The target is a DUF1499 domain-containing protein from Oceanospirillaceae.

Its sequence: MPKLGVQNSLLEACPSSPKCVSSQASDEAHYIEPIKATGSVSAVKKDLLTILEGIERTVITSAEGNYVRAECASKVFGFVDDIEFLIINVDNSDDVLIHVRSSAREGYFDFGVNRKRIESIRQQMTSMAKSN

The starting design, a 66-residue minibinder with three helices: QLDFRDLDPDSRRALAILSDIAREHGDESARRAARRLRRFFLSGNPRAARRVYRRALRRFRREKRQ

Co-folded model of the target and the binder:
């Protein structure tokens, strides 16, 4: 069972396979930009939870403090991807940064599913902020 | 590329797993399952595709334990 969660403000590293993206990865293949948002950690977390609750086959499994974890199952074959978020303040700013990790549990390739998921969530976060 | 336009990522992940089993372990049963899986995608039969995949994976896991 893969180790997930937060230690010292770090999400778990990606495995060597390309089925994972992380905003804390140092290599281009796994790297994805963290999500930038405006507001308090609690307000941004609330928006994030609302978005996650609206995504099909997605279950929020943890939402403690500034850490959020969800599982997303694919429609036909039931492949589970683990999605993690760590929301931190940007020093002396009204902005927060959402570090992300999204990874398939099975297989070697995810064919871009995890990267596309994070980009979709980024877009939804932007759209929600404009409505607020 | 034809594979991206013809198959969604869910289907590609399942096919990739079966293809890896067939190639890395010489598993002809997995290769046949991958071919059947492709046909079910083209015919729009996801329940049959899921059944083929699960049966093939279960068979491989049993044989590997022996």
């Amino acid at each position: 069972m893969p180790k997930l969660g937060v230690q010292n403000s770090l999400l778990e590293a990606c495995p060597s396979s390309p089925k994972c993206v992380s905003s804390q990865a140092s290599d281009e293949a796994h790297y994805i930009e963290p999500i930038k948002a405006t507001g308090s950690v609690s307000a941004v977390k609330k928006d994030l939870l609302t978005i996650l609750e609206g995504i099909e086959r997605t279950v929020i499994t943890s939402a403690e403090g500034n850490y959020v974890r969800a599982e997303c199952a694919s429609k036909v074959f039931g492949f589970v991807d683990d999605i993690e978020f760590l929301i931190i303040n940007v020093d002396n700013s009204d902005d927060v940064l959402i570090h992300v990790r999204s990874s398939a549990r099975e297989g070697y390739f995810d064919f871009g599913v995890n990267r596309k998921r994070i980009e979709s969530i980024r877009q939804q976060m932007t759209s929600m902020a404009k409505s607020n | 590329q034809l594979d991206f336009r013809d198959l969604d990522p869910d289907s590609r992940r399942a096919l990739a797993i079966l293809s890896d089993i067939a190639r890395e372990h010489g598993d002809e049963s997995a290769r046949r399952a991958a071919r059947r899986l492709r046909r079910f995608f083209l015919s729009g039969n996801p329940r049959a595709a899921r059944r083929v995949y699960r049966r093939a994976l279960r068979r491989f896991r049993r044989e590997k334990r022996q």

The site consisted mainly of two loop-rich stretches of the target, S74 to D81 and A104 to V113. They presented the hydrophobic side chains of V76, F77, F79 and F111 alongside polar groups such as S74 and D81. The binder's first helix reached both stretches, while the other helices gathered around target F77. All structures and binding effects here are computed, and none of these binders was made or tested.

## Variant 1: R12I and Y53Q

Binder R12, in helix 1, lay against target F111, and Y53, in helix 3, against target F77 and F79. For this variant, we'd expect far weaker binding than for the starting design. No reliable pose emerged. Removing an aromatic ring from between phenylalanines was a plausible cost, though Y53Q was never tried alone.

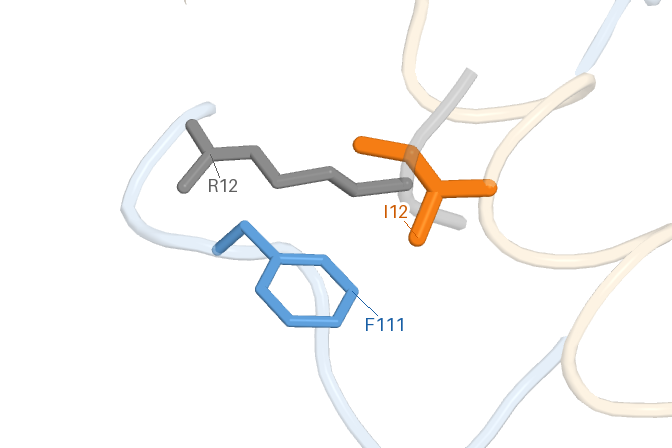
R12I beside target F111, with the variant laid onto the earlier design's pose (old side chain gray, new one orange, target residues blue). The close-ups each come from a single predicted structure, whose polar contacts are dashed; some don't hold up in repeat predictions, and the text doesn't count them.

## Variant 2: R12Q

The same arginine beside target F111 became glutamine. Taken alone, the mutation was predicted to tighten binding, and it was carried forward. Q12 still rested on F111, so the contacts did not explain the gain; shedding a charge from an arginine-rich binder may have helped.

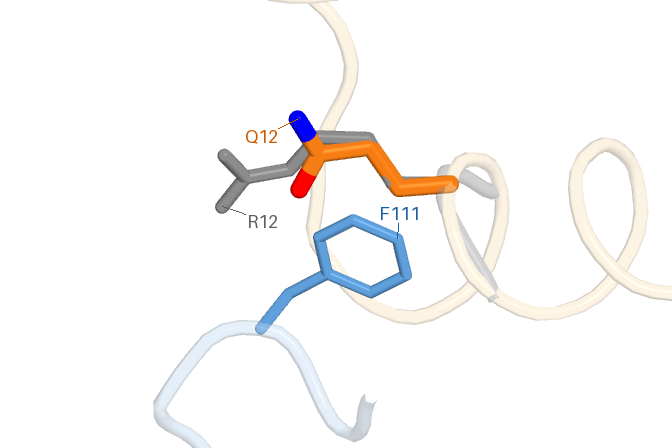
R12Q beside target F111.

## Variant 3: I17V and L37N

Binder I17, in helix 1, touched target F79 and G107, while L37, in helix 2, touched target F77. Judged against the best design so far, the predicted effect was a large reduction in binding. V17 kept F79 but lost G107, and N37 made no lasting contact. A shorter side chain and a polar one probably thinned the hydrophobic cover over this patch.

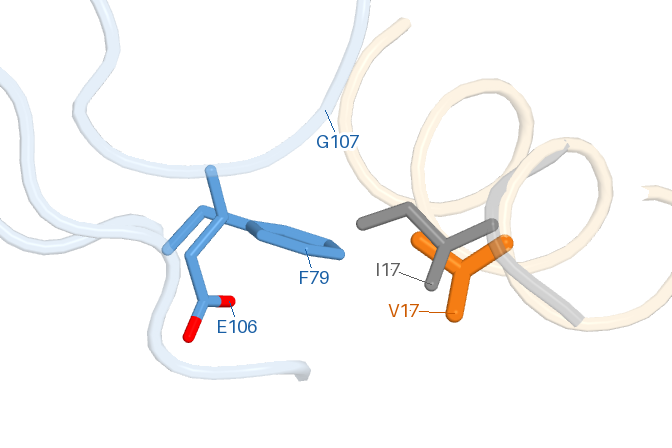
I17V with target F79, E106 and G107.

## Variant 4: D20I and P46D

Binder D20, in helix 1, had no persistent target contact, and P46, in helix 3, sat against target V76. After these mutations, the binder showed a gain in computed affinity, and both were kept. D46 still touched V76, and I20 found no steady partner. Aspartate often suits the start of a helix, but the contacts neither explained the gain nor assigned it to one mutation.

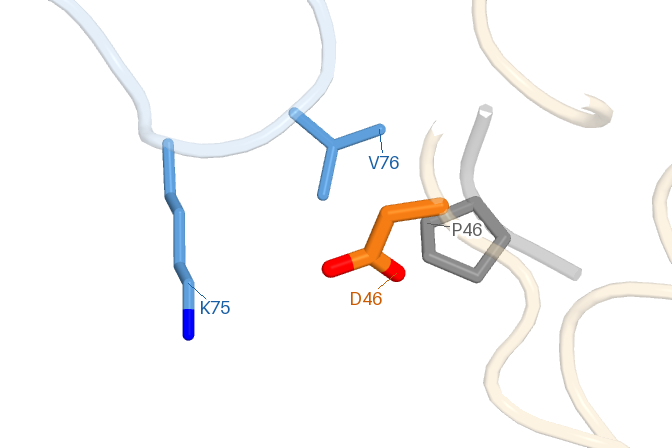
P46D with target K75 and V76.

## Variant 5: D10P and R54N

Binder D10, in helix 1, hydrogen-bonded to target S74 and the backbone of K75, V76 and F77, nestling against that loop. Binder R54, in helix 3, only grazed F77. The variant's affinity was estimated to be far below that of the best design so far, and its placement was uncertain. Proline's side chain cannot form those hydrogen bonds, which made it the likelier cause.

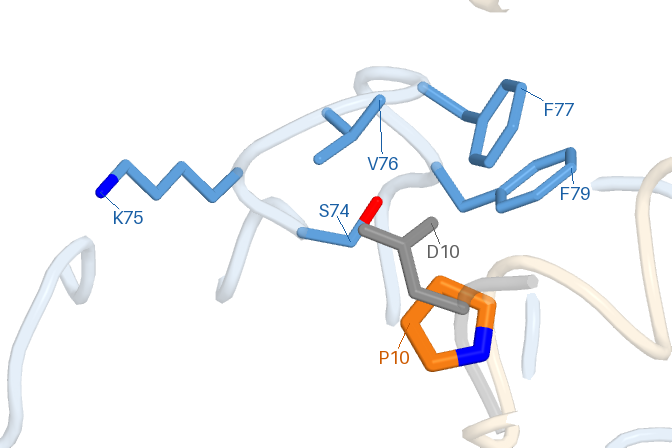
D10P with target S74, K75, V76, F77 and F79.

## Variant 6: R50W

In the best design so far, R50 in helix 3 donated a hydrogen bond to the backbone of target V76. For R50W, we'd expect weaker binding. Tryptophan leaned on V76 without that bond, suggesting that a bulky ring was a poor substitute for a flexible, polar-tipped side chain.

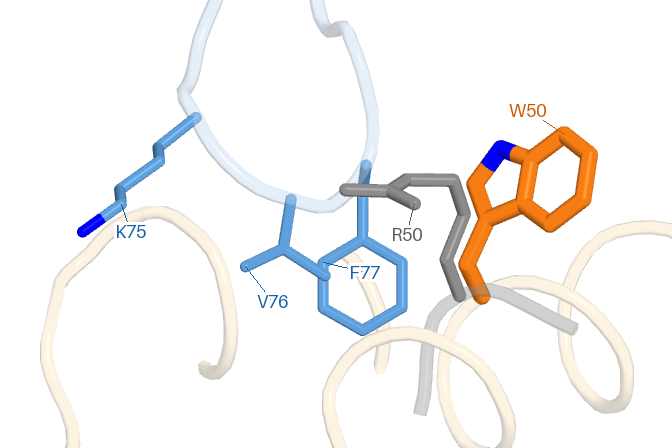
R50W with target K75, V76 and F77.

## Variant 7: P9S and A14L

In the binder's first helix, P9 touched target V113, and A14 fitted against target F77 and F79. Together, the mutations were predicted to loosen binding greatly. The complex could not be modelled with confidence. Leucine may have crowded a space suited to a methyl group, although losing the proline could also have mattered.

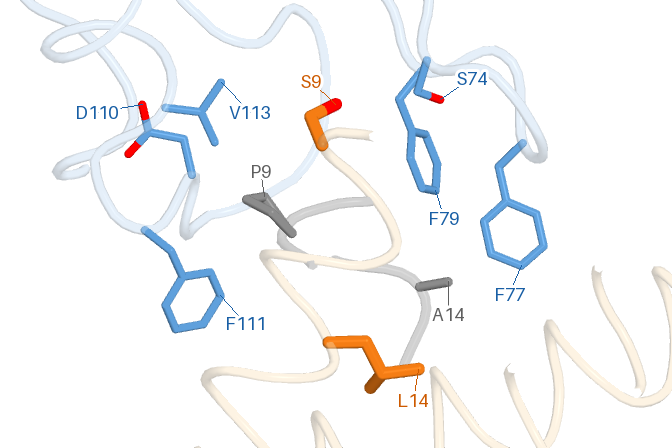
P9S and A14L with target F77, F79, F111 and V113.

## Variant 8: D10S and S11A

Binder D10 held the target's S74 to F77 segment, while its neighbour S11 just brushed F77. The modelled effect on binding was a reduction. S10 kept the hydrogen bonds to S74 and the K75 backbone but lost the bonds and packing with V76 and F77, and A11 remained peripheral. Serine was probably too short to engage the whole loop.

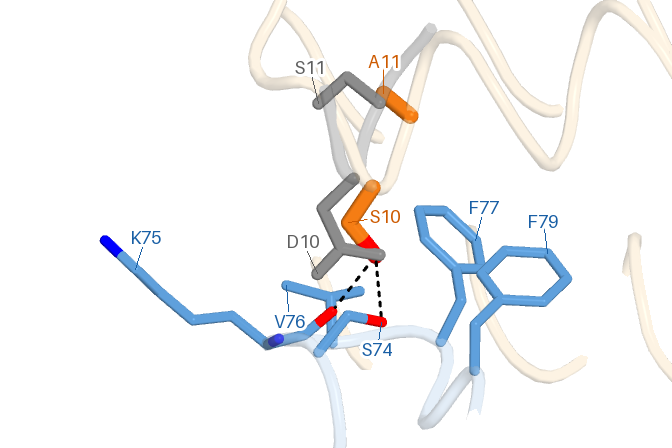
D10S and S11A with target S74, K75, V76, F77 and F79.

## Variant 9: D10E and R13M

Binder D10 bonded to the target loop, and R13, a turn along helix 1, lay against target F79, D110 and F111 and formed a salt bridge with D81. After these mutations, the binder showed a large loss in predicted affinity. It had no dependable pose. Methionine can mimic arginine's aliphatic stem but not its charge, so losing the salt bridge was a likely cost.

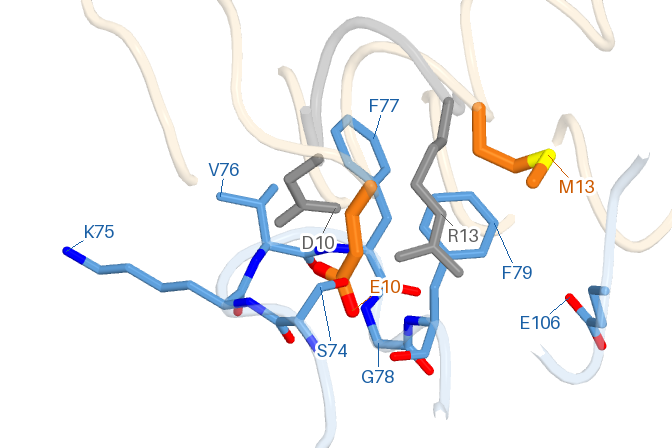
D10E and R13M laid onto the earlier design's pose, with target S74 through F79 and E106.

## Variant 10: D10E

Here only the aspartate bonded to target S74 and the adjoining backbone changed. Affinity was estimated to be close to that of the best design so far, which stayed in place. E10 preserved the hydrogen bonds and also reached target F79. The loop apparently accepted either carboxylate, which pointed to R13M as the main problem in variant 9.

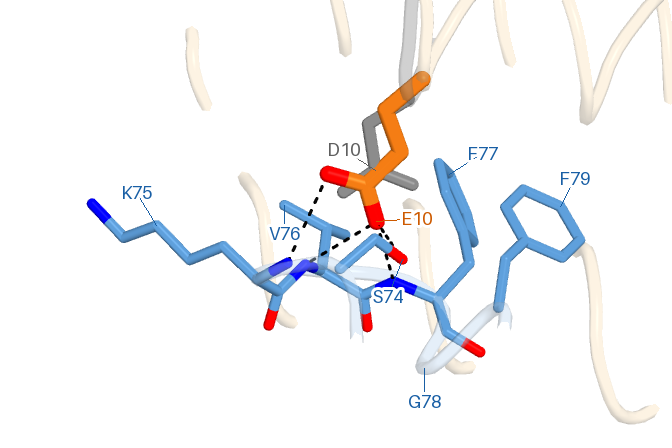
D10E with target S74 through F79.

## Variant 11: R13F and L37M

Binder R13 paired with target D81 amid F79 and F111, and binder L37 touched target F77. For this variant, we'd expect far weaker binding. No convincing complex was obtained. Phenylalanine might suit the aromatic neighbours but cannot pair with D81, a likely penalty, though L37M's share was unknown.

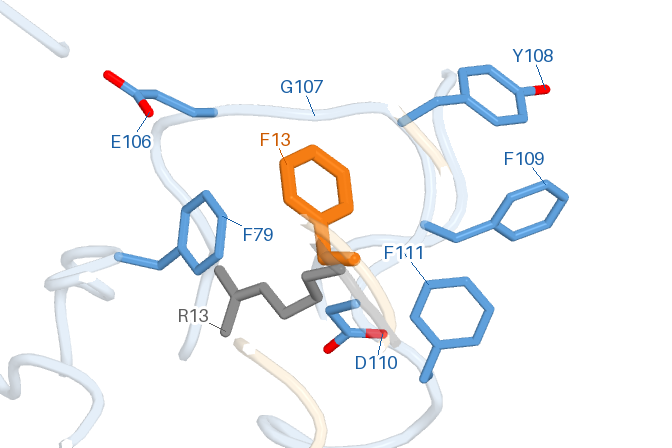
R13F laid onto the earlier design's pose, with target F79 and E106 through F111.

## Variant 12: P9N and R13Q

Binder P9 rested on target V113, and R13 supplied the salt bridge to target D81. This pair was predicted to bind much less tightly than the best design so far, and its pose was unresolved. Glutamine is polar but lacks arginine's reach and charge, which may have been the trouble, along with the lost proline.

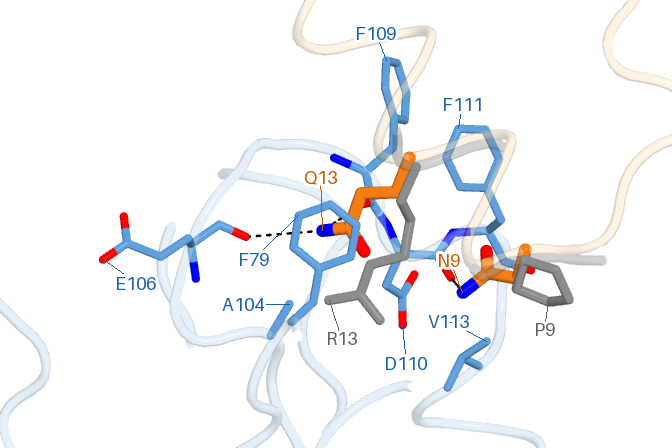
R13Q and P9N with target F79, D110, F111 and V113.

## Variant 13: Q12M and R50M

Binder Q12 touched target F111, and R50 bonded to the backbone of target V76. The computed effect was a large reduction in binding. The methionines touched the same partners, but the hydrogen bond disappeared. Elsewhere, binder F4 lost target F111, and binder L37 and A49 lost target F77, suggesting that the whole binder had shifted.

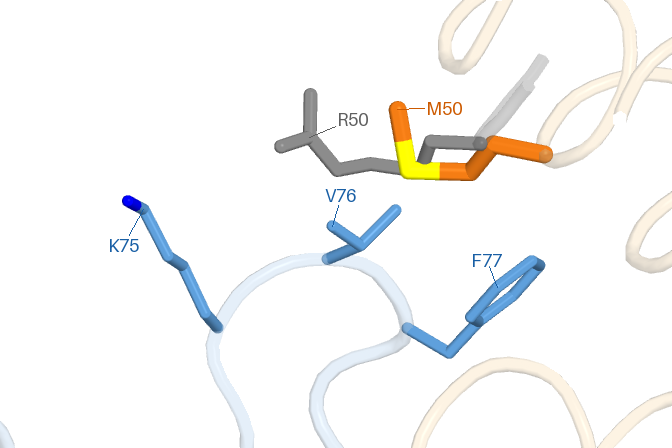
R50M with target K75, V76 and F77.

## Variant 14: P9L and A16V

In helix 1, binder P9 met target V113 and A16 met target F111. After these mutations, predicted affinity fell sharply, and the binder could not be placed reliably. Branched valine favors helices less than alanine and may have crowded F111, while proline may have helped to start the helix. Neither effect was isolated.

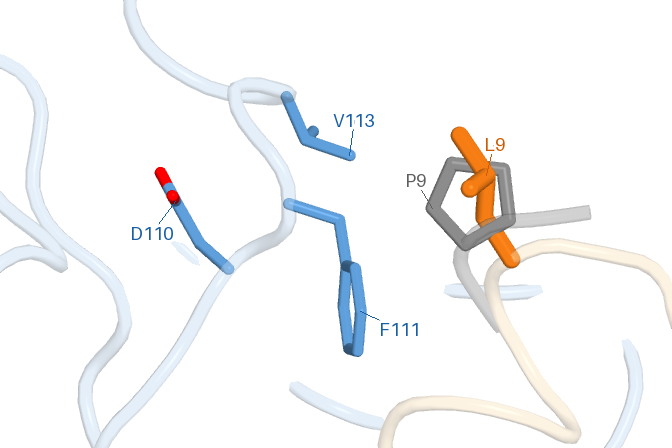
P9L with target D110, F111 and V113.

## Variant 15: R13Y and A49Y

Binder R13 bridged to target D81, and A49, in helix 3, sat close to target F77. The variant's affinity was estimated to be far lower than that of the best design so far. With no trustworthy pose, the reasons were conjectural: the salt bridge was again impossible, and Y49 may have intruded on F77.

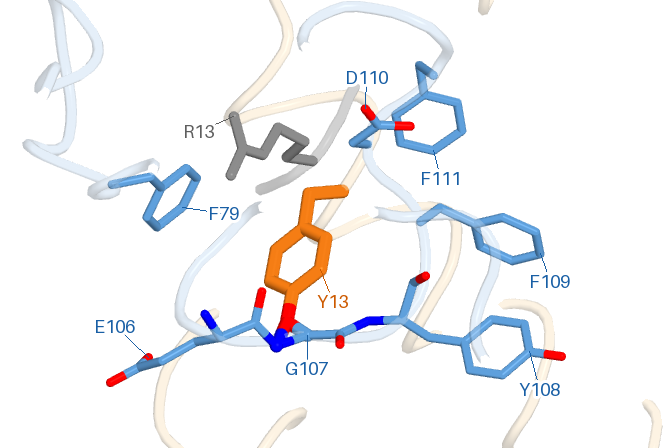
R13Y laid onto the earlier design's pose, with target F79 and E106 through F111.

## Variant 16: D10E and F41L

Binder D10 bonded to target S74 and the loop backbone, and F41, in helix 2, pressed against target F77. For this variant, we'd expect stronger binding, and both mutations were kept. E10 bonded to S74 and the V76 and F77 backbone, losing the K75 bond but touching F79, while L41 still met F77. Since D10E alone was neutral, the gain probably came from F41L or the combination. The smaller leucine may have let F77 settle more comfortably.

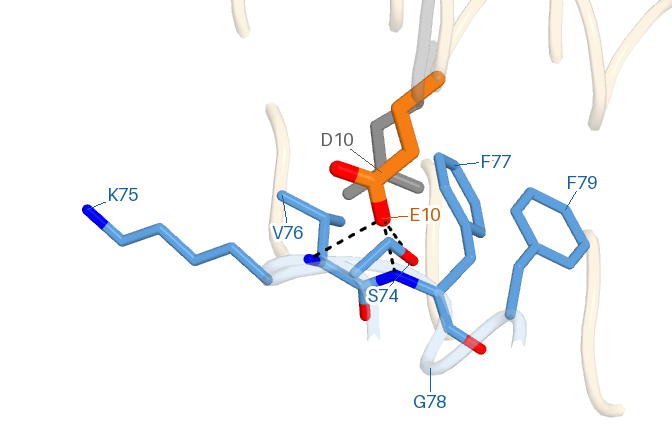
D10E with target S74 through F79.

## The final design

Variant 16 was the best overall, carrying D10E, R12Q, D20I, F41L and P46D. It was predicted to bind far better than the starting design, with a confidently modelled interface.

Its sequence: QLDFRDLDPESQRALAILSIIAREHGDESARRAARRLRRFLLSGNDRAARRVYRRALRRFRREKRQ

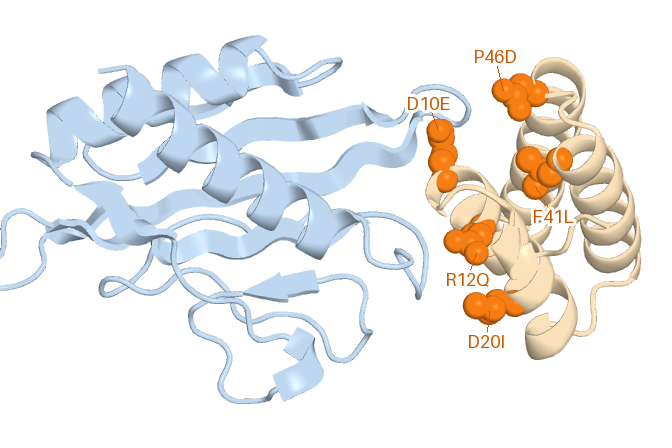
The final complex, with the target pale blue, the binder pale orange and side chains that differ from the start as orange spheres.

## What this target wants

The predictions favor two charged anchors on the binder's first helix: aspartate or glutamate at position 10, for target S74 and the adjoining backbone, and arginine at 13, lying along target F79 and F111 and pairing with D81. Around them, they favor close hydrophobic packing, with binder A14, I17, L37, L41 and Y53 covering target F77 and F79, A16 on target F111, and P9 on target V113.

At the edges, the favored binder had glutamine at 12 against target F111, and aspartate at 46 and arginine at 50 against target V76. R50's backbone hydrogen bond was absent from the final model, so that bond may not be essential. In that model, binder I20 also reached target F109, and binder R61 formed a salt bridge with target E106.

The predictions argue against serine or proline at binder position 10, replacing P9 or R13, enlarging the alanines at 14, 16 and 49, polar residues at 37 and 53, and hydrophobic ones at 12 and 50. Most of these warnings rest on paired mutations, so they are less certain for any single position.